# A helical minibinder against a Marinilabiliaceae response regulator

The starting design is a 67-residue minibinder that rests two helices against a response regulator from Marinilabiliaceae, or possibly one domain of that protein.

Target: MTVHIISEDQVFITIIHRLLINRFGKVKYTKSRSFNEVKLMSENSVYDVILLDKFIAGTAPFELLSFLRNKKNILTPIFYFTINELDEVRALEVGANKVIIKPFVPSDLMDEVQLLNSNA

Starting design: HLSKAERRRRGMKAKEKRAKPYMAEVNAFEASVLARKARDGMTEKVRADLELVRLIKIWKKKVMKQN

Computed backbone of the complex, before any changes:
């Protein structure tokens, strides 16, 4: 399983990686901590899922999500993480496949990731 | 029509409600790891899982402070 984690929160990144390892075993991940790091990524990189944290300094709400879907035309499933339940409708409209409201139940998140393998 | 103070109060209440099942799962996981420690000793897996519990608790405090 190959995952792209986009967040400035290193504790969040570490937790997600450990949860993925505990559920799925061998997991490779790429982390991006800023919009600029996302822009510098190879377009040939293929991921099973993108885990996108809302809180990236210097970006407007949904800006990075729109960049991935509308400018880069990436079809990879995107899970969008936020503390604000009101973001759900708009994030889905912009292109998120799932919206995860913080704090999230760890097993529920891993179950959602596991469902990606059952069929797209 | 909702005031700024009322929107903040509702957001905090919703976040607190979500934290209950989160902490219930974290506490259950911690208990299971401690049981494994008692049975198997401080294995590498046990050590990693205890660190994960520690990080999850730190992260929860951080999330509860965010606006």
């Amino acid at each position: 399983m190959t995952v792209h984690i986009i967040s400035e929160d290193q504790v969040f990144i570490t937790i997600i990686h450990r949860l993925l390892i505990n559920r799925f075993g061998k997991v490779k991940y790429t982390k991006s901590r800023s919009f600029n790091e996302v822009k510098l990524m190879s377009e040939n990189s293929v991921y099973d899922v993108i885990l996108l944290d809302k809180f990236i300094a210097g970006t407007a709400p949904f800006e990075l999500l729109s960049f991935l879907r509308n400018k880069k035309n990436i079809l990879t499933p995107i899970f969008y993480f936020t503390i604000n339940e009101l973001d759900e409708v708009r994030a889905l409209e912009v292109g998120a496949n799932k919206v995860i409201i913080k704090p999230f139940v760890p097993s529920d998140l891993m179950d959602e990731v596991q469902l990606l393998n059952s069929n797209a | 029509h909702l005031s700024k103070a009322e929107r903040r109060r509702r957001g905090m209440k919703a976040k607190e409600k979500r934290a209950k099942p989160y902490m219930a799962e974290v506490n259950a996981f911690e208990a299971s790891v401690l049981a494994r420690k008692a049975r198997d000793g401080m294995t590498e897996k046990v050590r990693a899982d205890l660190e994960l519990v520690r990080l999850i608790k730190i992260w929860k405090k951080k999330v509860m402070k965010q606006n």

Every structure here is a prediction, and every statement about binding is inferred from those structures without any measurement.

Binder helix 1 follows the target's stretch from Ile101 to Ser107, with hydrogen bonds from binder Arg18 and Glu25. Helix 2 lays Leu52, Leu55 and Ile56 against target Ile15, while its Trp59 settles among target Val11, Phe12, Ile15 and Lys102 to Phe104. Both chains have an Arg18.

Replacements always refer to the binder. Each design is built from, and compared with, the best so far, called the template.

## The flanks of the two helices

Problem: What does P21E/F29M/L55M do to the starting design?

Solution: Predicted affinity is lower. Binder Pro21 leans on target Val105, whereas Glu21 brings a negative charge near target Asp108, where repulsion is plausible. Met29 reaches target Pro106 and Met55 adds target Thr14, but binder Arg18 loses its hydrogen bonds to the target backbone. The added packing apparently fails to compensate.

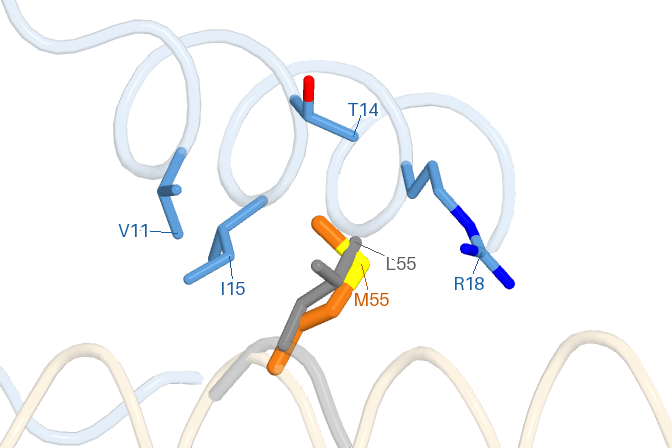
L55M beside target Val11, Thr14, Ile15 and Arg18, with the old side chain gray, the new one orange and target residues blue. Each close-up shows one of several predicted models, with close polar atoms joined by dashes; the description keeps to bonds found in a majority of the models.

Problem: How does L55A/N67D, in helix 2 and at the chain's end, fare?

Solution: It underperforms badly in silico. Binder Ala55 still meets target Ile15, though with less nonpolar surface than leucine offers. Residue 67 is marginal before and after, and binder Arg18 slips off target Pro103. These modest changes do not fully explain so large a drop.

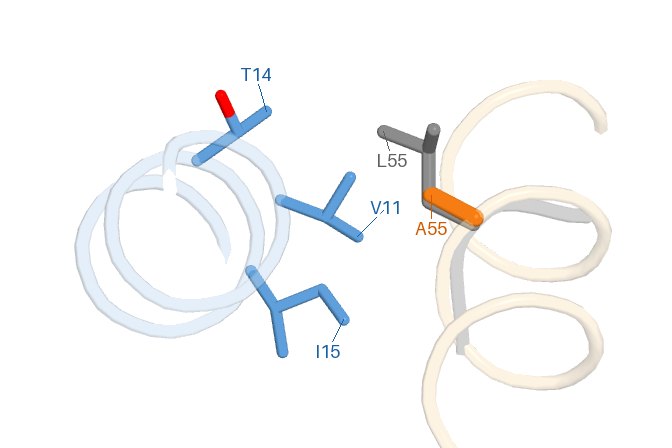
L55A with target Val11, Thr14 and Ile15.

Problem: What follows from R18F/L52M/K62E?

Solution: The design is far less likely to bind, by the model, and finds no reliable placement. In the template, binder Arg18 forms a salt bridge with target Glu85 and hydrogen bonds to the backbone of target Ile83 and Lys102. Phenylalanine can do neither. Glu62 also reverses the charge that pairs with target Asp9, and Met52 alters the cover over target Ile15, so blame cannot be divided.

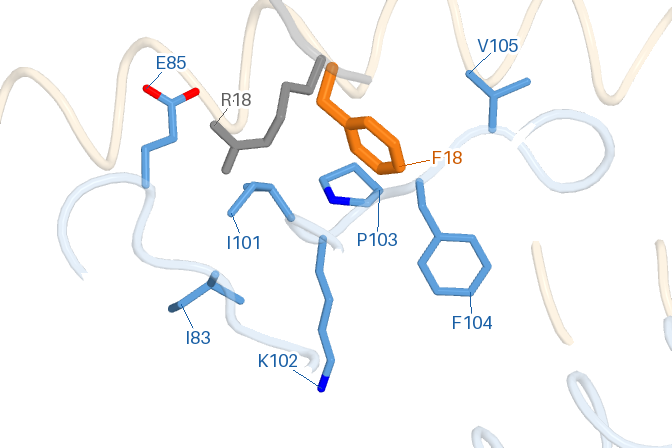
R18F laid onto the template's pose, with target Ile83, Glu85 and Ile101 to Val105.

Problem: How does A14N/K45G/D49E compare with the template?

Solution: It is a much poorer predicted binder, with no trustworthy docking. Binder Ala14 only grazes target Glu85, while Lys45 and Asp49 hydrogen-bond to target Asn22. Glycine may loosen helix 2 and the longer glutamate may misplace its charge, but the cause is uncertain.

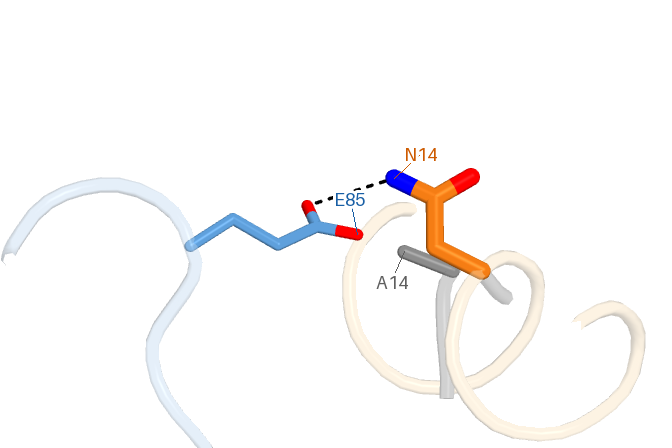
A14N near target Glu85.

## The middle of helix 2

Problem: What is the effect of K45N/A48E/I56W?

Solution: Predicted affinity is higher, and this design becomes the template. Binder Ile56 contacts target Ile15, while the broader Trp56 also spans target Leu19 and Pro106, plausibly filling out a hydrophobic patch. Glu48 makes a backbone hydrogen bond with target Arg18, which Ala48 only brushes. Asn45 gives up the bond to target Asn22, so that link seems dispensable. No replacement can be credited alone.

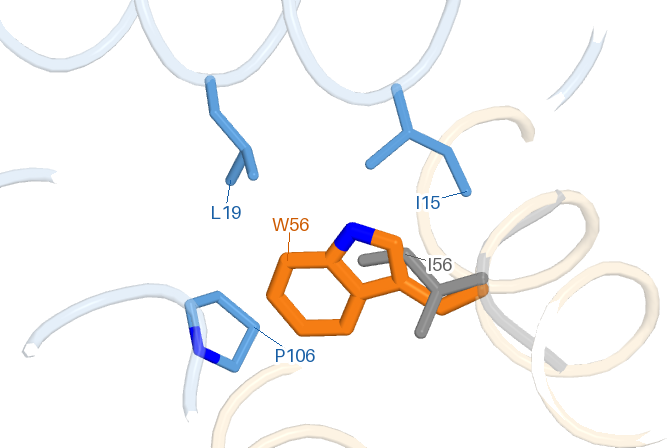
I56W with target Ile15, Leu19 and Pro106.

## Helix 1 and the target's Ile101 to Ser107 stretch

Problem: What happens with R18M/P21L/E25R, all in helix 1?

Solution: Predicted affinity is far lower, and the model cannot settle on a complex. Methionine lacks the charge and hydrogen-bond donors of binder Arg18. Arg25 replaces a carboxylate that bonds to both the backbone and side chain of target Ser107, and Leu21 changes the shape facing target Val105. Losing polar anchors at both ends of this stretch is a likely cause.

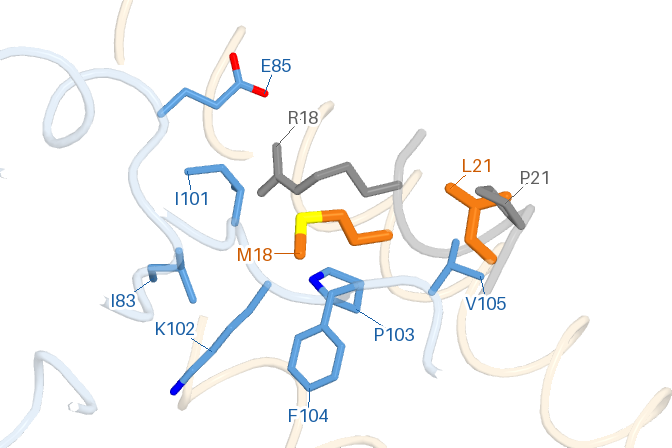
R18M and P21L laid onto the template's pose, with target Ile83, Glu85 and Ile101 to Val105.

Problem: How does the model judge R18F/E48R/L55W?

Solution: It underperforms heavily in silico and has no dependable binding mode. Binder Arg18 again loses its polar groups. Arg48 would bring positive charge near target Arg18, and Trp55 may be too bulky for the place leucine holds against target Val11, Thr14 and Ile15.

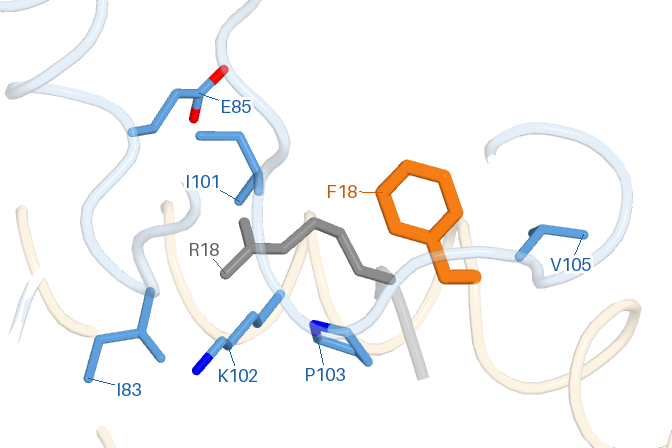
R18F with target Ile83, Glu85, Ile101, Lys102, Pro103 and Val105.

Problem: What does Y22H/E25H do?

Solution: The model finds binding much less likely and gives no convincing arrangement. Binder Tyr22 lies against target Pro103 and Pro106, and histidine offers them a smaller, more polar ring. At position 25, it probably cannot reproduce the carboxylate's hold on target Ser107.

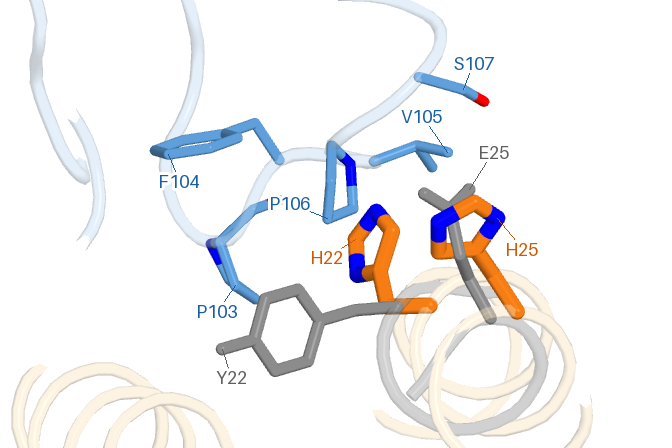
Y22H and E25H with target Pro103 to Ser107.

Problem: How does Y22F/E51D/I58V perform?

Solution: It is a better predicted binder and takes over as the template. Without the hydroxyl, binder Phe22 keeps both target prolines and adds target Phe104, suggesting that this spot prefers a nonpolar group. Asp51 comes just within reach of target Arg18, while Val58 draws back from target Val11. The gain belongs to the set, and comes although binder Trp59 loses its hydrogen bond to target Asp9.

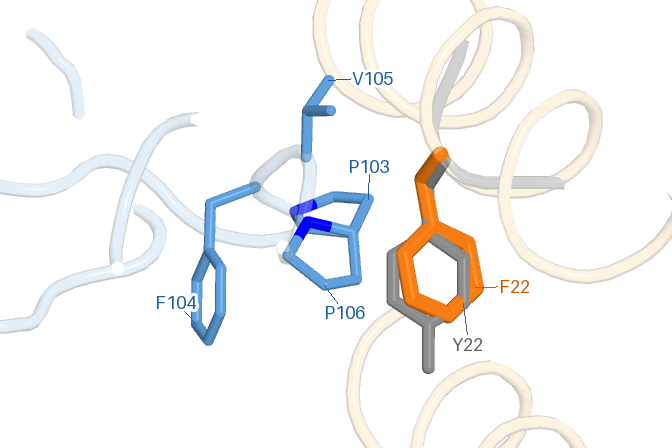
Y22F with target Pro103 to Pro106.

Problem: What comes of P21I/E25L/L52Q?

Solution: Predicted affinity falls steeply, and no firm docking emerges. Binder Leu25 has no side-chain acceptor for target Ser107, while Gln52 puts a polar amide where leucine covers target Ile15. Both look mismatched, and the effect of Ile21 beside target Val105 cannot be separated from theirs.

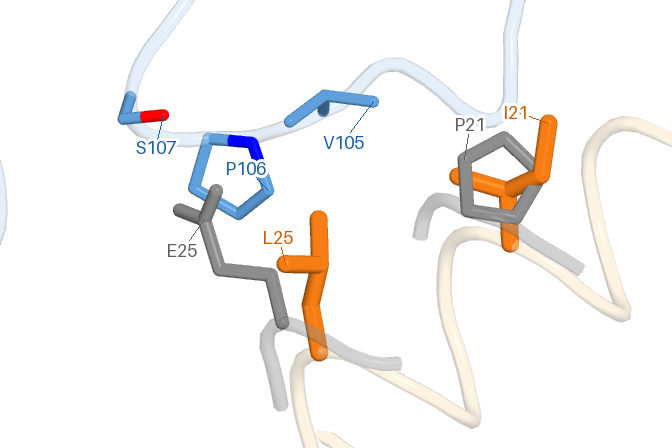
E25L and P21I laid onto the template's pose, with target Val105, Pro106 and Ser107.

Problem: Where does R18Y/F22Y/L55M stand?

Solution: It is a far poorer predicted binder. Binder Tyr18 still touches target Ile101 and Pro103 and hydrogen-bonds to target Glu85, but arginine's backbone bonds are gone. Tyr22 loses target Phe104, and Met55 trades target Val11 for Thr14. Binder Lys17 picks up a salt bridge to target Glu85, which hints that pairing this charge is only part of arginine's job.

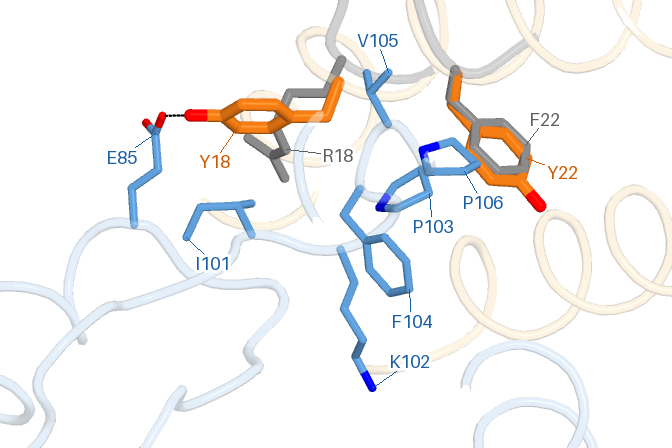
R18Y and F22Y with target Glu85 and Ile101 to Pro106.

Problem: What is the result of K15A/P21D?

Solution: The design underperforms in silico. Binder Lys15 has only glancing contacts, which alanine gives up, and Asp21 scarcely reaches target Val105. Binder Arg18 loses its bonds to the backbone of target Ile83 and Lys102, as it does in the P21E design. An acid at 21 may therefore disturb the seating of helix 1. A new salt bridge from binder Asp49 to target Arg18 does not offset the loss.

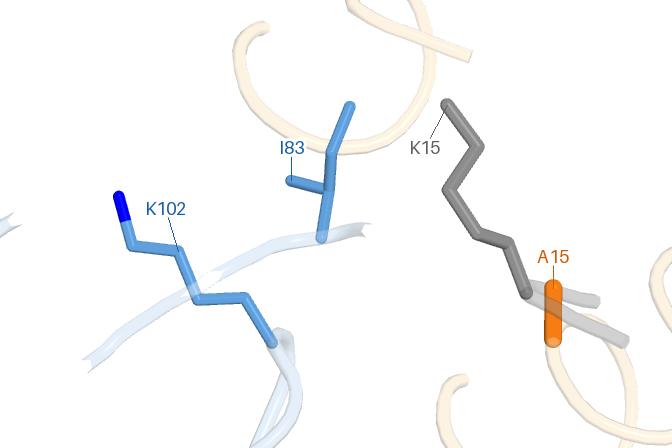
K15A with target Ile83 and Lys102.

## Around target Ile15 and Pro106

Problem: How does A14E/L55F/K62Q fare?

Solution: By the model, it is less likely to bind. Binder Glu14 sits close to the like charge of target Glu85. Phe55 touches target Thr14 but leaves Val11 and Ile15, and Gln62 exchanges the salt bridge with target Asp9 for a hydrogen bond. Each could contribute.

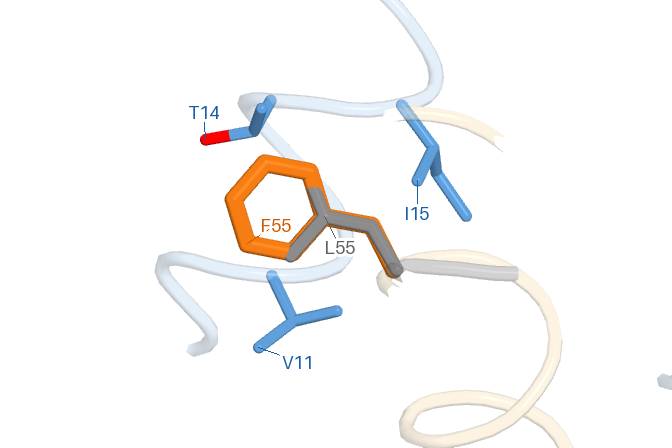
L55F with target Val11, Thr14 and Ile15.

Problem: What does R18N/F22G/Q66S bring?

Solution: Predicted affinity is much lower, with no credible placement. Binder Asn18 is neutral and probably too short to link target Glu85 with the nearby backbone. Gly22 removes the ring lying on target Pro103, Phe104 and Pro106, and Ser66 shortens the loop residue that meets target Phe55 and Ile83.

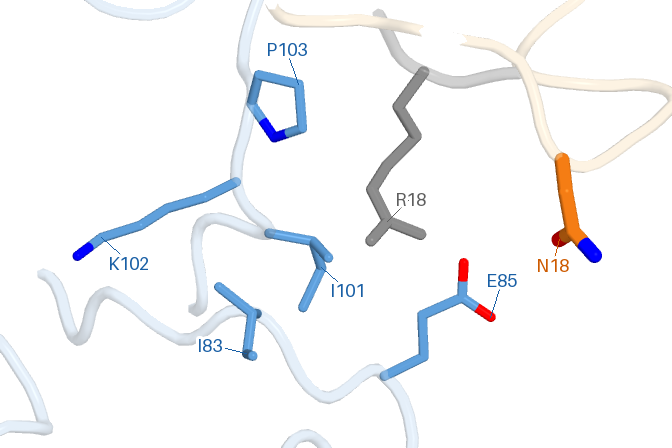
R18N laid onto the template's pose, with target Ile83, Glu85 and Ile101 to Pro103.

Problem: How does F22M/L52F/V58L compare?

Solution: Predicted affinity is about the same, so the template stays. Binder Met22 keeps target Pro103 and Phe104 but lets go of Pro106. Phe52 retains target Ile15 and Arg18 and adds Leu19, while Leu58 remains peripheral. These sites appear to accept some variety in nonpolar shape, though gains and losses may cancel.

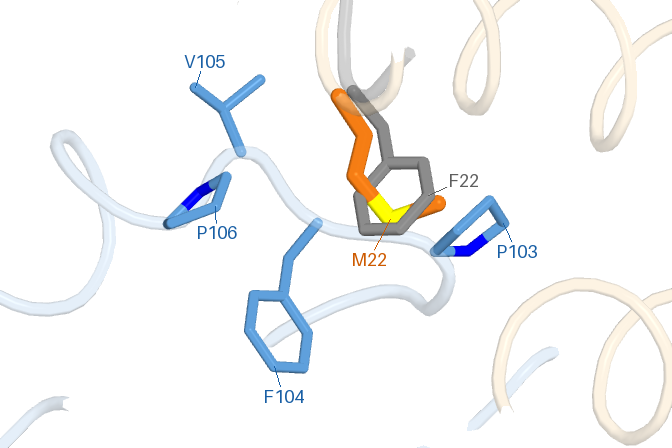
F22M with target Pro103 to Pro106.

Problem: What happens with F22Y/E48A?

Solution: It is a poorer predicted binder. Binder Tyr22 and Trp56 both lose touch with target Phe104, and Ala48 lacks the backbone hydrogen bond with target Arg18. Binder Trp59 regains its bond to target Asp9, to no net benefit. The result fits a preference for phenylalanine over tyrosine, but position 48 could equally be responsible.

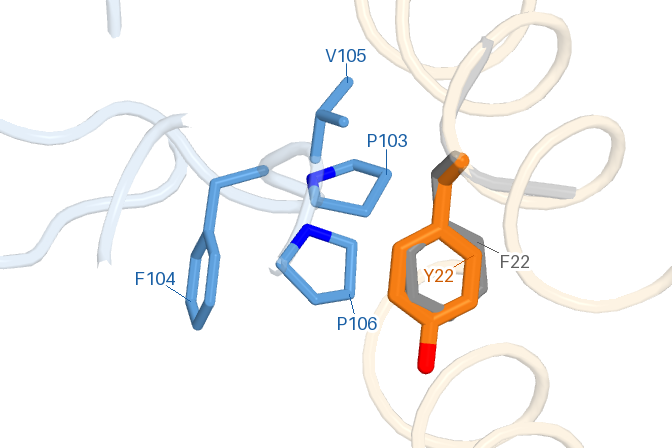
F22Y with target Pro103 to Pro106.

Problem: What is the effect of E25D/W56F?

Solution: This design outperforms the template in silico and replaces it. The shorter binder Asp25 keeps the hydrogen bonds to target Ser107. Phe56 still covers target Ile15, Leu19 and Pro106, though not Phe104. Elsewhere, binder Asp49 bonds to target Asn22 and Leu55 reaches target Thr14, so the smaller side chains may let the helices seat more comfortably.

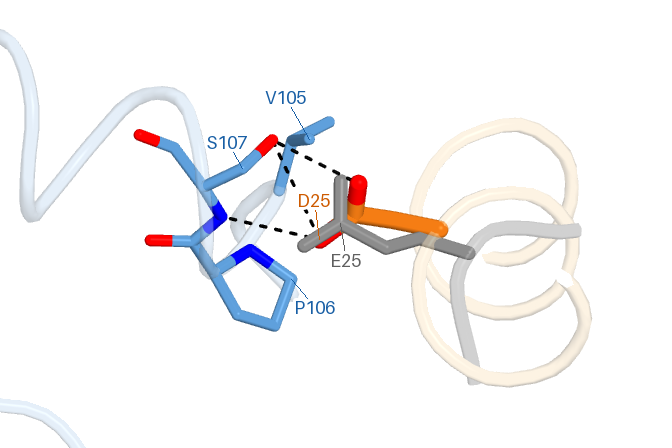
E25D with target Val105, Pro106 and Ser107.

Problem: How does D25E/Q66M perform?

Solution: Predicted affinity is essentially unchanged, and the template stands. Binder Glu25 bonds to target Ser107 as aspartate does, Met66 meets target Ile83 as glutamine does, and binder Asp49 loses its bond to target Asn22. Either acid seems to serve at 25. That points tentatively to W56F as the source of the preceding gain, although Q66M could mask a difference.

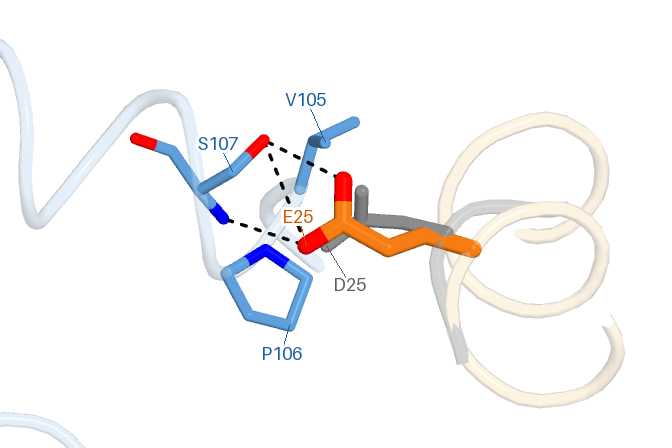
D25E with target Val105, Pro106 and Ser107.

## The whole interface

The best design is the template obtained with E25D/W56F, which differs from the start by Y22F/E25D/K45N/A48E/E51D/I56F/I58V. Its predicted affinity is far higher than the starting design's, and its interface is modelled with confidence.

Final design: HLSKAERRRRGMKAKEKRAKPFMADVNAFEASVLARKARDGMTENVREDLDLVRLFKVWKKKVMKQN

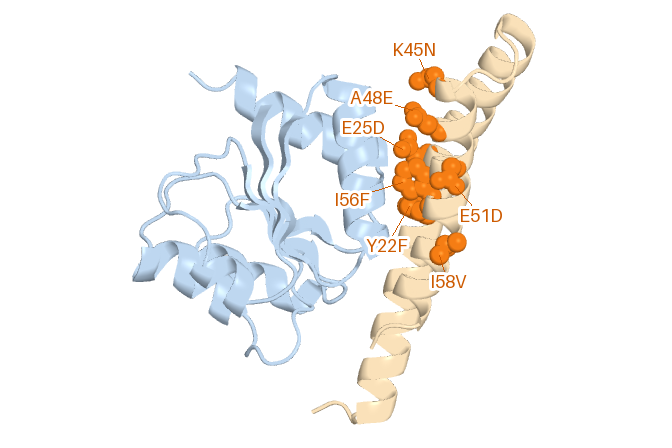
The final complex, with the target pale blue, the binder pale orange and side chains that differ from the start as orange spheres.

Since replacements always come in groups, the preferences at single positions are inferences. On helix 1, the predictions favor two polar anchors: Arg18, for target Glu85 and the backbone of Ile83 and Lys102, and an acid at 25, for target Ser107. Every design lacking either does far worse. Between them, the predictions favor Pro21 against target Val105 and a sizeable nonpolar residue at 22, such as phenylalanine, over the target's prolines.

On helix 2, they favor hydrophobic cover for target Ile15: leucine or perhaps phenylalanine at 52, leucine at 55, and an aromatic ring at 56 that extends to target Leu19 and Pro106. Trp59 is central to the modelled interface, though never varied. Around this core, they favor Lys62 opposite target Asp9 and acids at 48, 49 and 51 near target Arg18 and Asn22.

The predictions argue against acids at binder positions 14, 21 and 62, which lie near the target's own negative charges, against polar side chains at 22 and 52, and against shrinking or enlarging Leu55.